Q: What is the target?

A: It is a CBS domain-containing protein from Halomarina, possibly just one domain of it. The site spans helices and loops.

Q: Here is the target sequence: MALGELTSGAVVSVSPSTPVPTLAERMLAENVRCVVVTEQSRPVGVVTDRELALSLTDAFDVTALDAADLMDEAFAVVHTDACVRDVLQSMHRTASRRATVVDDARRLVGVVTLDQLVATVSRELVETIRAVGPPTQ

And here is the starting binder, a nanobody: QVQLQESGGGLVQPGGSLRLSCAASGDIPNKLRNGWYRQSPGKQRELVATIYKGNKALHVYSVKGRFTISRENAKNAWYLQMNSLKPEDTGVYYCHAYTRKGRESWGQGTQVTVSS

Structure prediction before any mutation:
Amino acid sequence: MALGELTSGAVVSVSPSTPVPTLAERMLAENVRCVVVTEQSRPVGVVTDRELALSLTDAFDVTALDAADLMDEAFAVVHTDACVRDVLQSMHRTASRRATVVDDARRLVGVVTLDQLVATVSRELVETIRAVGPPTQ
Amino acid sequence: QVQLQESGGGLVQPGGSLRLSCAASGDIPNKLRNGWYRQSPGKQRELVATIYKGNKALHVYSVKGRFTISRENAKNAWYLQMNSLKPEDTGVYYCHAYTRKGRESWGQGTQVTVSS
Repeated sequence: MALGELTSGAVVSVSPSTPVPTLAERMLAENVRCVVVTEQSRPVGVVTDRELALSLTDAFDVTALDAADLMDEAFAVVHTDACVRDVLQSMHRTASRRATVVDDARRLVGVVTLDQLVATVSRELVETIRAVGPPTQ
Repeated sequence: QVQLQESGGGLVQPGGSLRLSCAASGDIPNKLRNGWYRQSPGKQRELVATIYKGNKALHVYSVKGRFTISRENAKNAWYLQMNSLKPEDTGVYYCHAYTRKGRESWGQGTQVTVSS
């Protein structure tokens, strides 16, 4: 199964110098739970809503922070031609629930989440079971 | 597992200074930030200061200008310089390390007492 089918949603990317309040606005406006930090369209980190929310609970002035301060540089990266197994292995290796998808030039193409993968695998399992079918006779 | 150990606490007069140190044992991969928290008698633990991996330091309003967090990566250590101490700064101070995905480590705490 091609990753392109899983990465059809909007991909929100920001520069490393993007202020934290702007990250919050982008996540809300785009209805996404993470943003990818890019340099020249290449991923260098990921900021999740979890990390953003945790920074706000520290009860200090977050306007002094930017994406580079909060980003996880050990994020999962996979190529557009990767199979589900490769993506799951990358997520496991990085302890991530999502992976950035890149092309041959390492430019950001999309994001795939563990939830999307699980939903897809579960749907295909059900379809397989239906195709082999229980005995109707 | 990272273990953290604080030092430098003690009894001090108002207006005095203390320097807290935190030493981390073991490897801290993908450390995102280091911090200091405190717990005053009868109150919940609260953030005092944090320093991010890019060396950007943030301090809560009540200590801004009086306390300074710093870090020494070569020694795997971070510090809290506390100046102009007030009785309300009294409490147990905990060092804190936060790594990816909500993984964190805490020290056992060091007592700071500011009394006249």

How should I read the results?

A: All structures and outcomes are computed, and none has been confirmed by experiment. Mutations are in the nanobody, numbered sequentially rather than by an antibody scheme. Each candidate is built on, and compared with, the best design so far, the incumbent.

Q: What does Lys56Arg/Leu58Lys do in CDR2?

A: It is predicted to be damaging. Lys56 forms salt bridges with the target's Asp66 and Asp69 and hydrogen-bonds to its Ala64 backbone, while Leu58 lies against the target's Phe60 and Leu65. The candidate has no reliable binding pose. A charge may suit that hydrophobic patch poorly, but either mutation could be responsible.

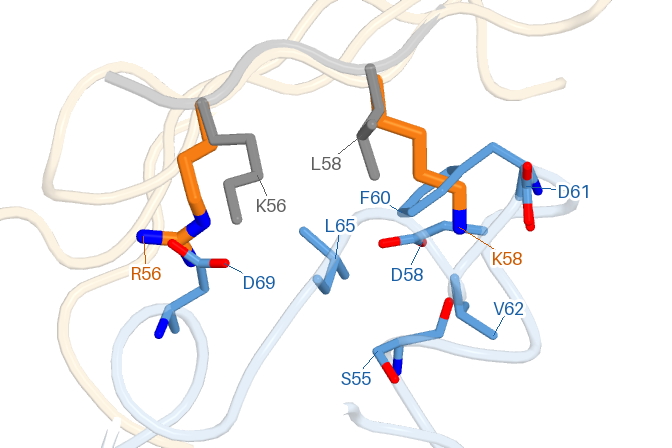
Lys56Arg/Leu58Lys is overlaid on the earlier pose near target Phe60, Leu65 and Asp69, with old side chains gray, new ones orange and target residues blue. Here and below, any dashes link polar atoms that lie close in one sampled model; only those that persist from model to model count as bonds in the text.

Q: What about Leu58Ile?

A: It is predicted to be tolerated, without a gain, so the incumbent stays. Isoleucine trades the target's Phe60 and Leu65 for Ala59, and the binder's Arg100 stops resting against target Ala74. Leucine's particular packing appears dispensable.

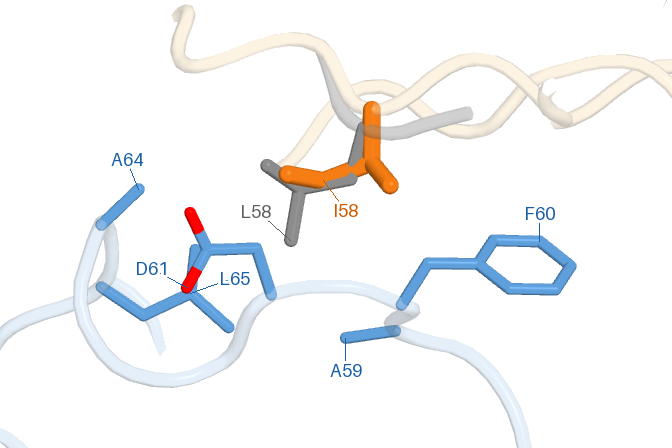
Leu58Ile is shown with target Ala59, Phe60 and Leu65.

Q: And Arg33Asn, in CDR1?

A: The predicted effect is negative. Arg33 forms salt bridges with the target's Glu51 and Asp58, and with asparagine the model cannot place the binder with confidence. A short, neutral side chain probably cannot replace arginine's reach and charge.

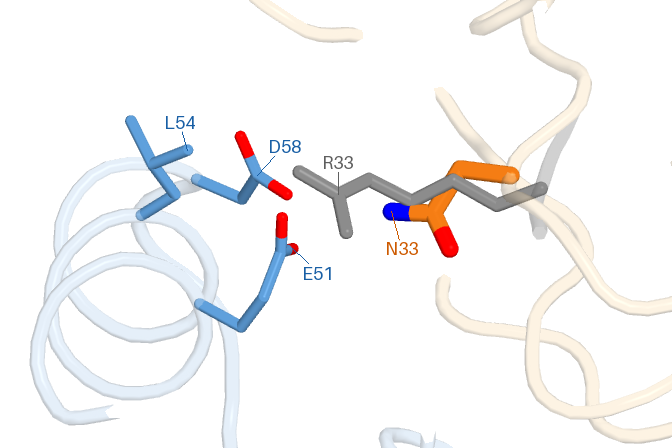
Arg33Asn is overlaid on the earlier pose beside target Glu51, Leu54 and Asp58.

Q: How does Lys56His fare?

A: This candidate is less likely to bind, by the model. Lysine's pairing with the target's Asp66 and Asp69 gives way to an uncertain pose. Histidine is shorter and mostly uncharged, so it plausibly serves this acidic patch less well.

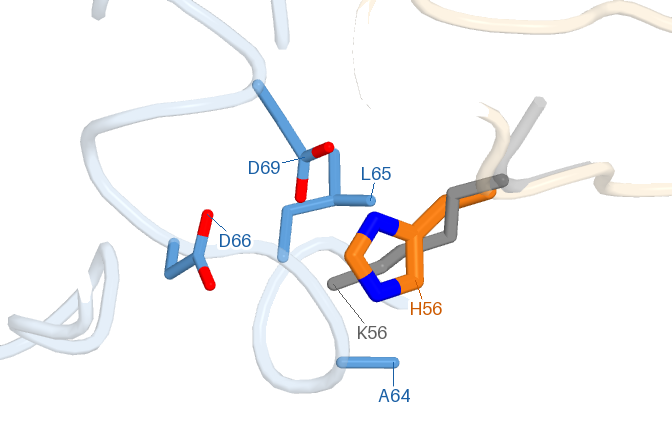
Lys56His is shown with target Ala64, Leu65, Asp66 and Asp69.

Q: What happens with Lys101Arg, in CDR3?

A: The predicted effect is neutral, and lysine stays. Arginine keeps the contact with target Ala95 but exchanges the salt bridge to Asp72 for hydrogen bonds to the Thr94 and Ala95 backbone. The trade seems roughly even.

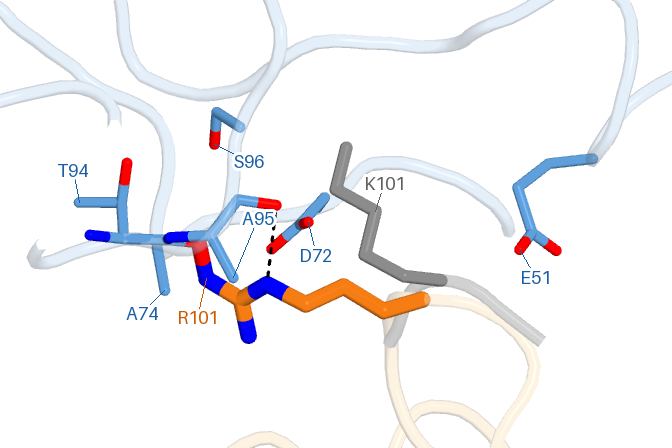
Lys101Arg is shown with target Asp72, Thr94 and Ala95.

Q: And Lys56Asp/Arg100Tyr?

A: The pair is predicted to destabilize the complex, and no dependable pose emerges. Aspartate puts a negative charge where lysine met the target's Asp66 and Asp69, and tyrosine cannot make Arg100's salt bridge to target Asp72. Repulsion at position 56 is plausible, but the mutations are not separated.

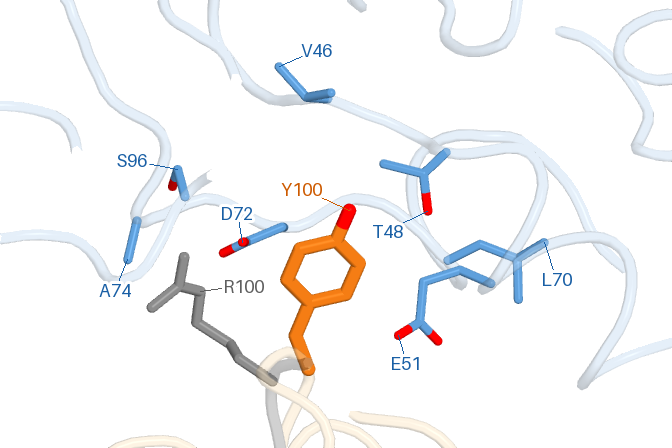
Arg100Tyr is overlaid on the earlier pose near target Glu51, Asp72 and Ser96.

Q: What does Arg100Ser do?

A: It is predicted to be advantageous and becomes the incumbent. Arginine had the Asp72 salt bridge and hydrogen bonds to the target's Ser96 and the backbone of Ala74 and Thr94. Serine touches only Asp72, with a hydrogen bond, but the binder's Lys101 now takes over those backbone bonds. The long, positive neighbors may have been competing for the same space.

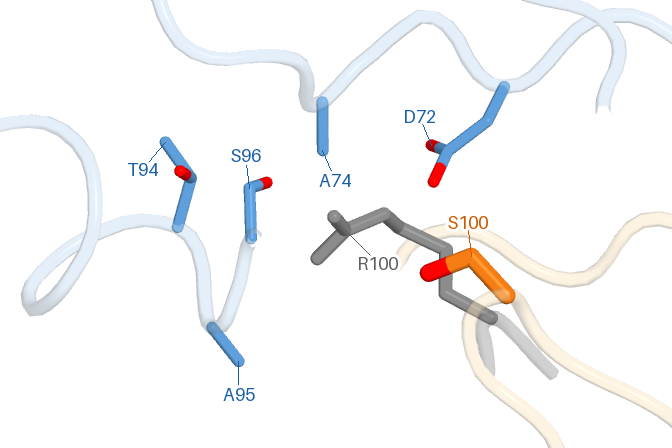
Arg100Ser is shown with target Asp72, Ala74, Thr94 and Ser96.

Q: How about Lys53Tyr, in CDR2?

A: The model makes it less likely to bind. Lys53 hydrogen-bonds to the target's Met71 backbone and forms a salt bridge with Glu73, whereas the tyrosine candidate has no well-defined pose. The lost bonds or the bulky ring could be to blame.

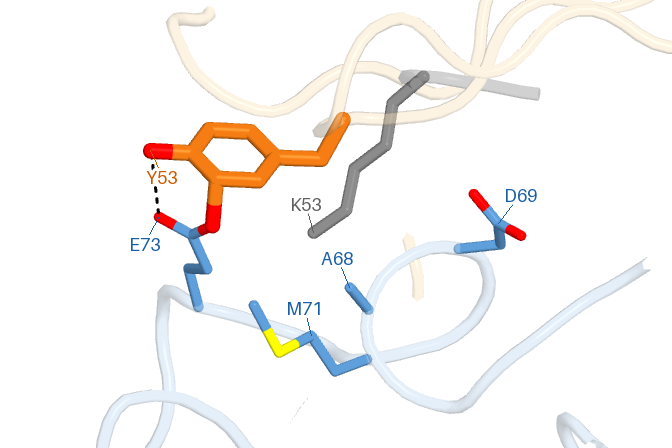
Lys53Tyr is shown with target Asp69, Met71 and Glu73.

Q: And Leu58Gln?

A: This is predicted to stabilize the complex, and it is carried forward. Glutamine keeps contact with target Phe60, leaves Leu65 for Asp61, and hydrogen-bonds to the backbone of Phe60 and Asp61. Its amide probably suits this loop by satisfying groups that leucine and isoleucine cannot. Elsewhere, the binder's Lys101 backbone gains a bond to target Arg50, while its Lys56 and Tyr98 lose some hydrophobic packing.

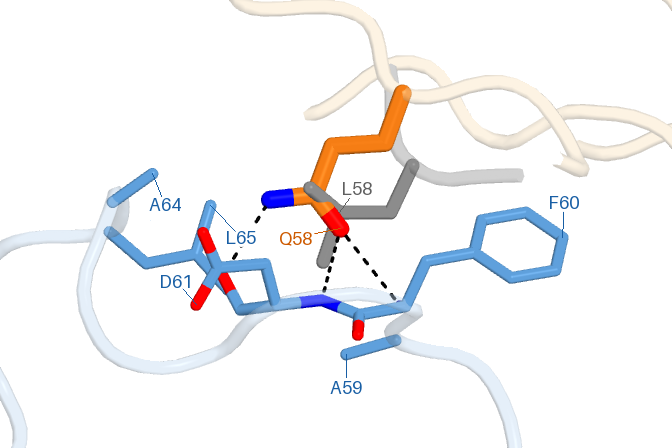
Leu58Gln is shown with target Phe60, Asp61 and Leu65.

Q: What is the effect of Leu32Trp, in CDR1?

A: The predicted effect is negative. Leucine only grazes the target's Glu51 and the stretch from Asp69 to Asp72, and tryptophan finds no lasting contact. The binder's Tyr98 also loses its hold on target Glu51, and its Ser100 loses the bond to Asp72. The large ring may disturb these neighbors.

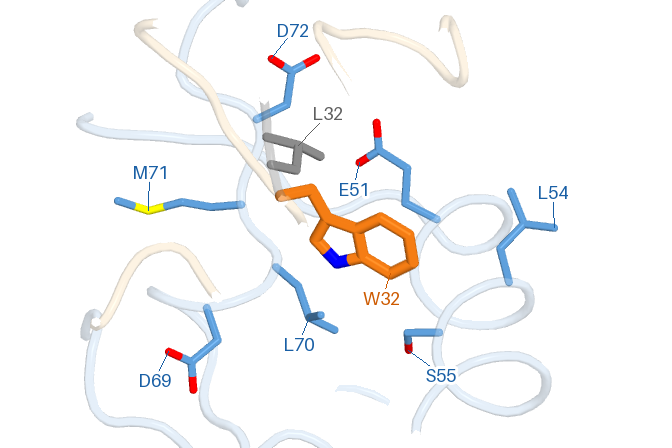
Leu32Trp is shown with target Glu51, Leu54, Leu70 and Asp72.

Q: What about Gly54Arg, in CDR2?

A: It is more likely to bind, by the model, and becomes the incumbent. Glycine scarcely reaches target Asp69, while arginine rests against Ala68. Added contact and a positive charge near an acidic surface may both help, although no salt bridge appears in this candidate.

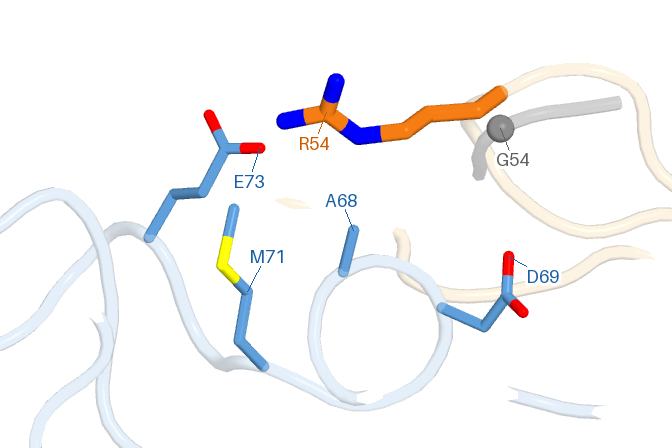
Gly54Arg is shown with target Ala68 and Asp69.

Q: And Leu32Trp on this incumbent?

A: It is again predicted to be damaging. Tryptophan turns leucine's glancing contacts into nothing steady, and the binder's Tyr98 once more lets go of target Glu51. The repetition suggests that these aromatic side chains interfere with each other.

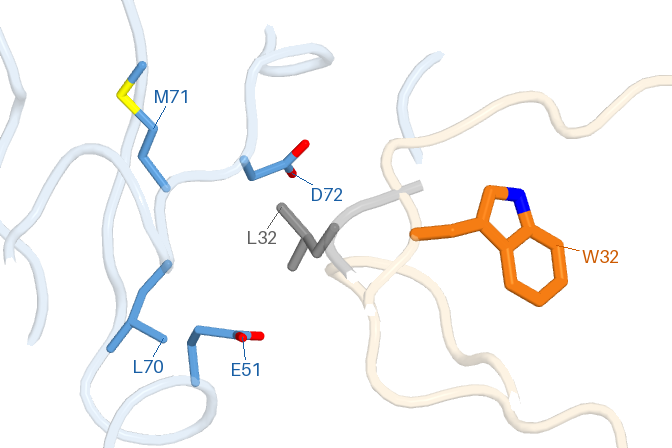
Leu32Trp is shown with target Glu51, Leu70, Met71 and Asp72.

Q: How does Tyr98Asn fare, in CDR3?

A: It is predicted to destabilize the complex. Tyrosine lies against target Glu51 and hydrogen-bonds to it; asparagine bonds to Asp58 instead. The binder's Lys101 backbone also loses its bond to target Arg50. The new contact apparently fails to make up for those losses.

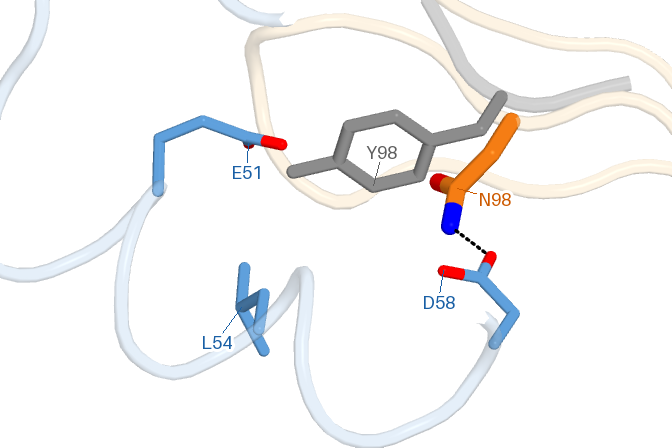
Tyr98Asn is shown with target Glu51, Leu54 and Asp58.

Q: What happens with Leu32Trp/Tyr98Asp/Ser100His?

A: The predicted effect is positive, and all three are carried forward. Trp32 now settles against the target's Glu51, Leu54 and Leu70. Asp98 gives up Glu51 for a salt bridge with target Arg50. His100, where serine had little contact, takes over hydrogen bonding to Glu51, bonds to the target's Met71 backbone and touches Asp72. Shrinking residue 98 may make room for tryptophan while histidine covers Glu51, but no single mutation can take the credit.

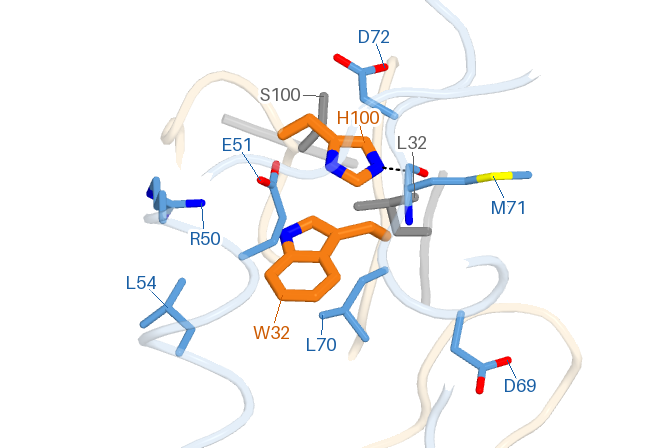
Leu32Trp and Ser100His are shown with target Glu51, Leu54, Leu70 and Met71.

Q: And Lys53Pro/Lys101Arg?

A: The pair is predicted to be advantageous and gives a new incumbent. Proline stays against target Asp69 but loses lysine's bonds to Met71 and Glu73, so those are evidently not essential here. Arg101 keeps lysine's links to the target's Asp72, Thr94 and Ala95, adding hydrogen bonds to Ser96 and the Ala95 backbone. The binder's Trp32 also gains a bond to the Asp69 backbone. Proline may stiffen CDR2 usefully, but Lys101Arg was neutral only in an earlier setting, so the source of the gain is unresolved.

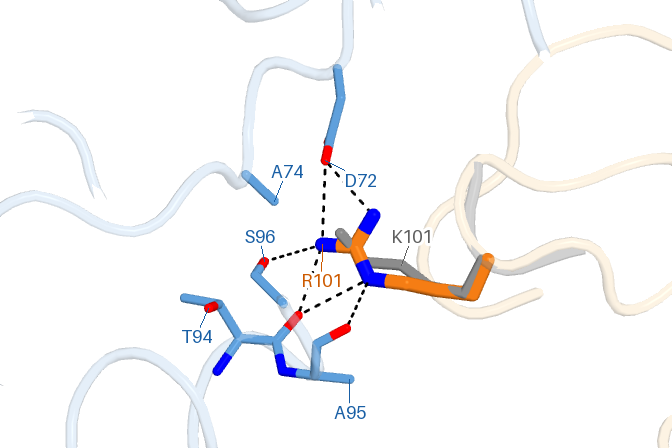
Lys101Arg is shown with target Asp72, Thr94, Ala95 and Ser96.

Q: What does the reversion Trp32Leu do?

A: It leaves the nanobody less likely to bind, by the model. Leucine touches only target Glu51, giving up tryptophan's packing against Leu54 and Leu70 and its bond to the Asp69 backbone. This isolates a benefit of tryptophan with its present neighbors, although the same residue was unfavorable earlier.

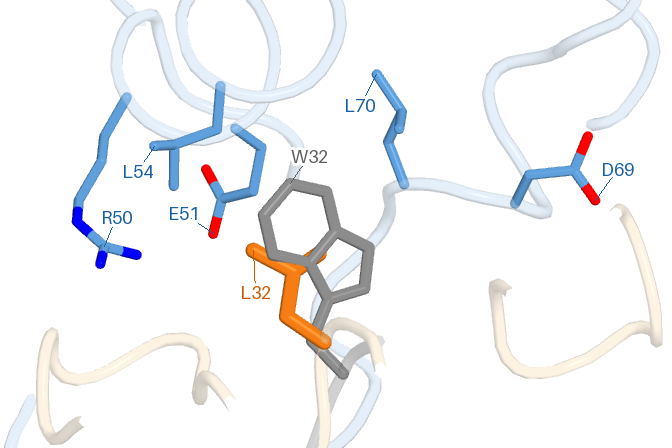
Trp32Leu is shown with target Glu51, Leu54, Asp69 and Leu70.

Q: How about Pro53Arg/Arg101Tyr?

A: It is predicted to be severely damaging. Arg53 reaches beyond proline's Asp69 contact, forming a salt bridge with target Glu73 and a bond to the Ala68 backbone. Tyr101, however, merely lies against the target's Ala95 and Ser96, losing arginine's hydrogen bonds and its salt bridge to Asp72. The binder's Trp32, Thr99 and His100 lose hydrogen bonds too. Disruption around position 101 is a reasonable explanation, though neither mutation is isolated.

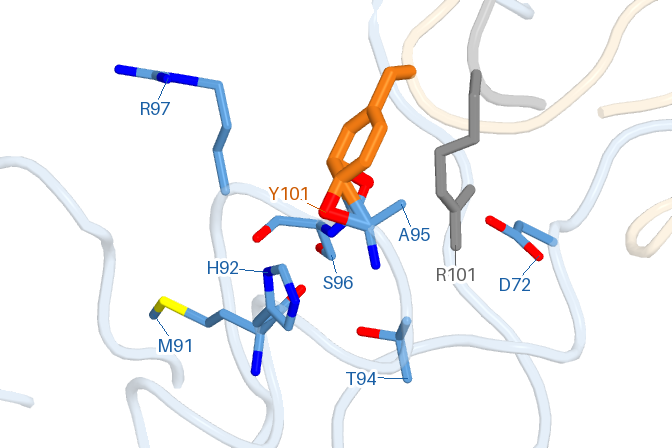
Arg101Tyr is shown with target Asp72, Thr94, Ala95 and Ser96.

Q: Which design is best overall?

A: It carries Leu32Trp/Lys53Pro/Gly54Arg/Leu58Gln/Tyr98Asp/Arg100His/Lys101Arg. It is predicted to be far more favorable than the start, with a confidently modelled interface.

Its sequence is: QVQLQESGGGLVQPGGSLRLSCAASGDIPNKWRNGWYRQSPGKQRELVATIYPRNKAQHVYSVKGRFTISRENAKNAWYLQMNSLKPEDTGVYYCHADTHRGRESWGQGTQVTVSS

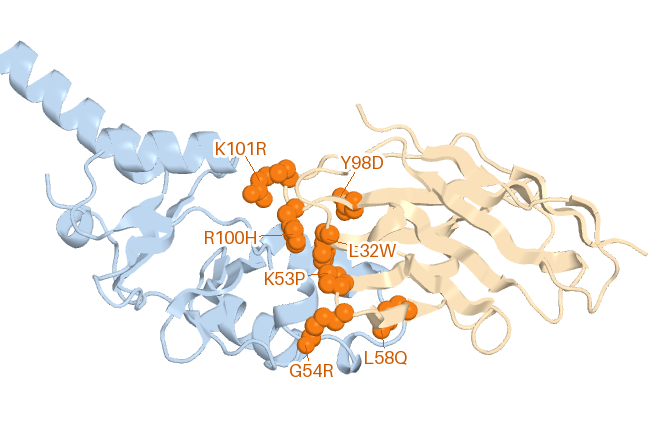
The final complex is shown with the target pale blue, the binder pale orange and the side chains that differ from the start as orange spheres.

Q: What does this target want from a binder?

A: The predictions favor long, positive side chains at particular acidic spots. In the best design, the binder's Arg33 pairs with target Asp58, Arg54 with Asp66 and Asp69, Lys56 with Asp69, and Arg101 with Asp72. They also favor a neutral amide at position 58, bonding to the backbone of the target's Phe60 and Asp61.

At the center, they favor a set of binder residues: Trp32 against the target's Leu54 and Leu70, Asp98 facing Arg50, and His100 bonding to Glu51. The binder's Tyr52 adds packing against target Leu65 and Leu70, though it is never varied, and Pro53 is favored in combination with Arg101.

The predictions argue against short, uncharged replacements at positions 33 and 56, tyrosine at 53, and tryptophan at 32 while Tyr98 remains. Tyrosine at 101 is suspect as well. Positive charge is not favored everywhere, since serine outperforms arginine at 100. Each side chain has to suit both the target surface and its neighbors in the binder.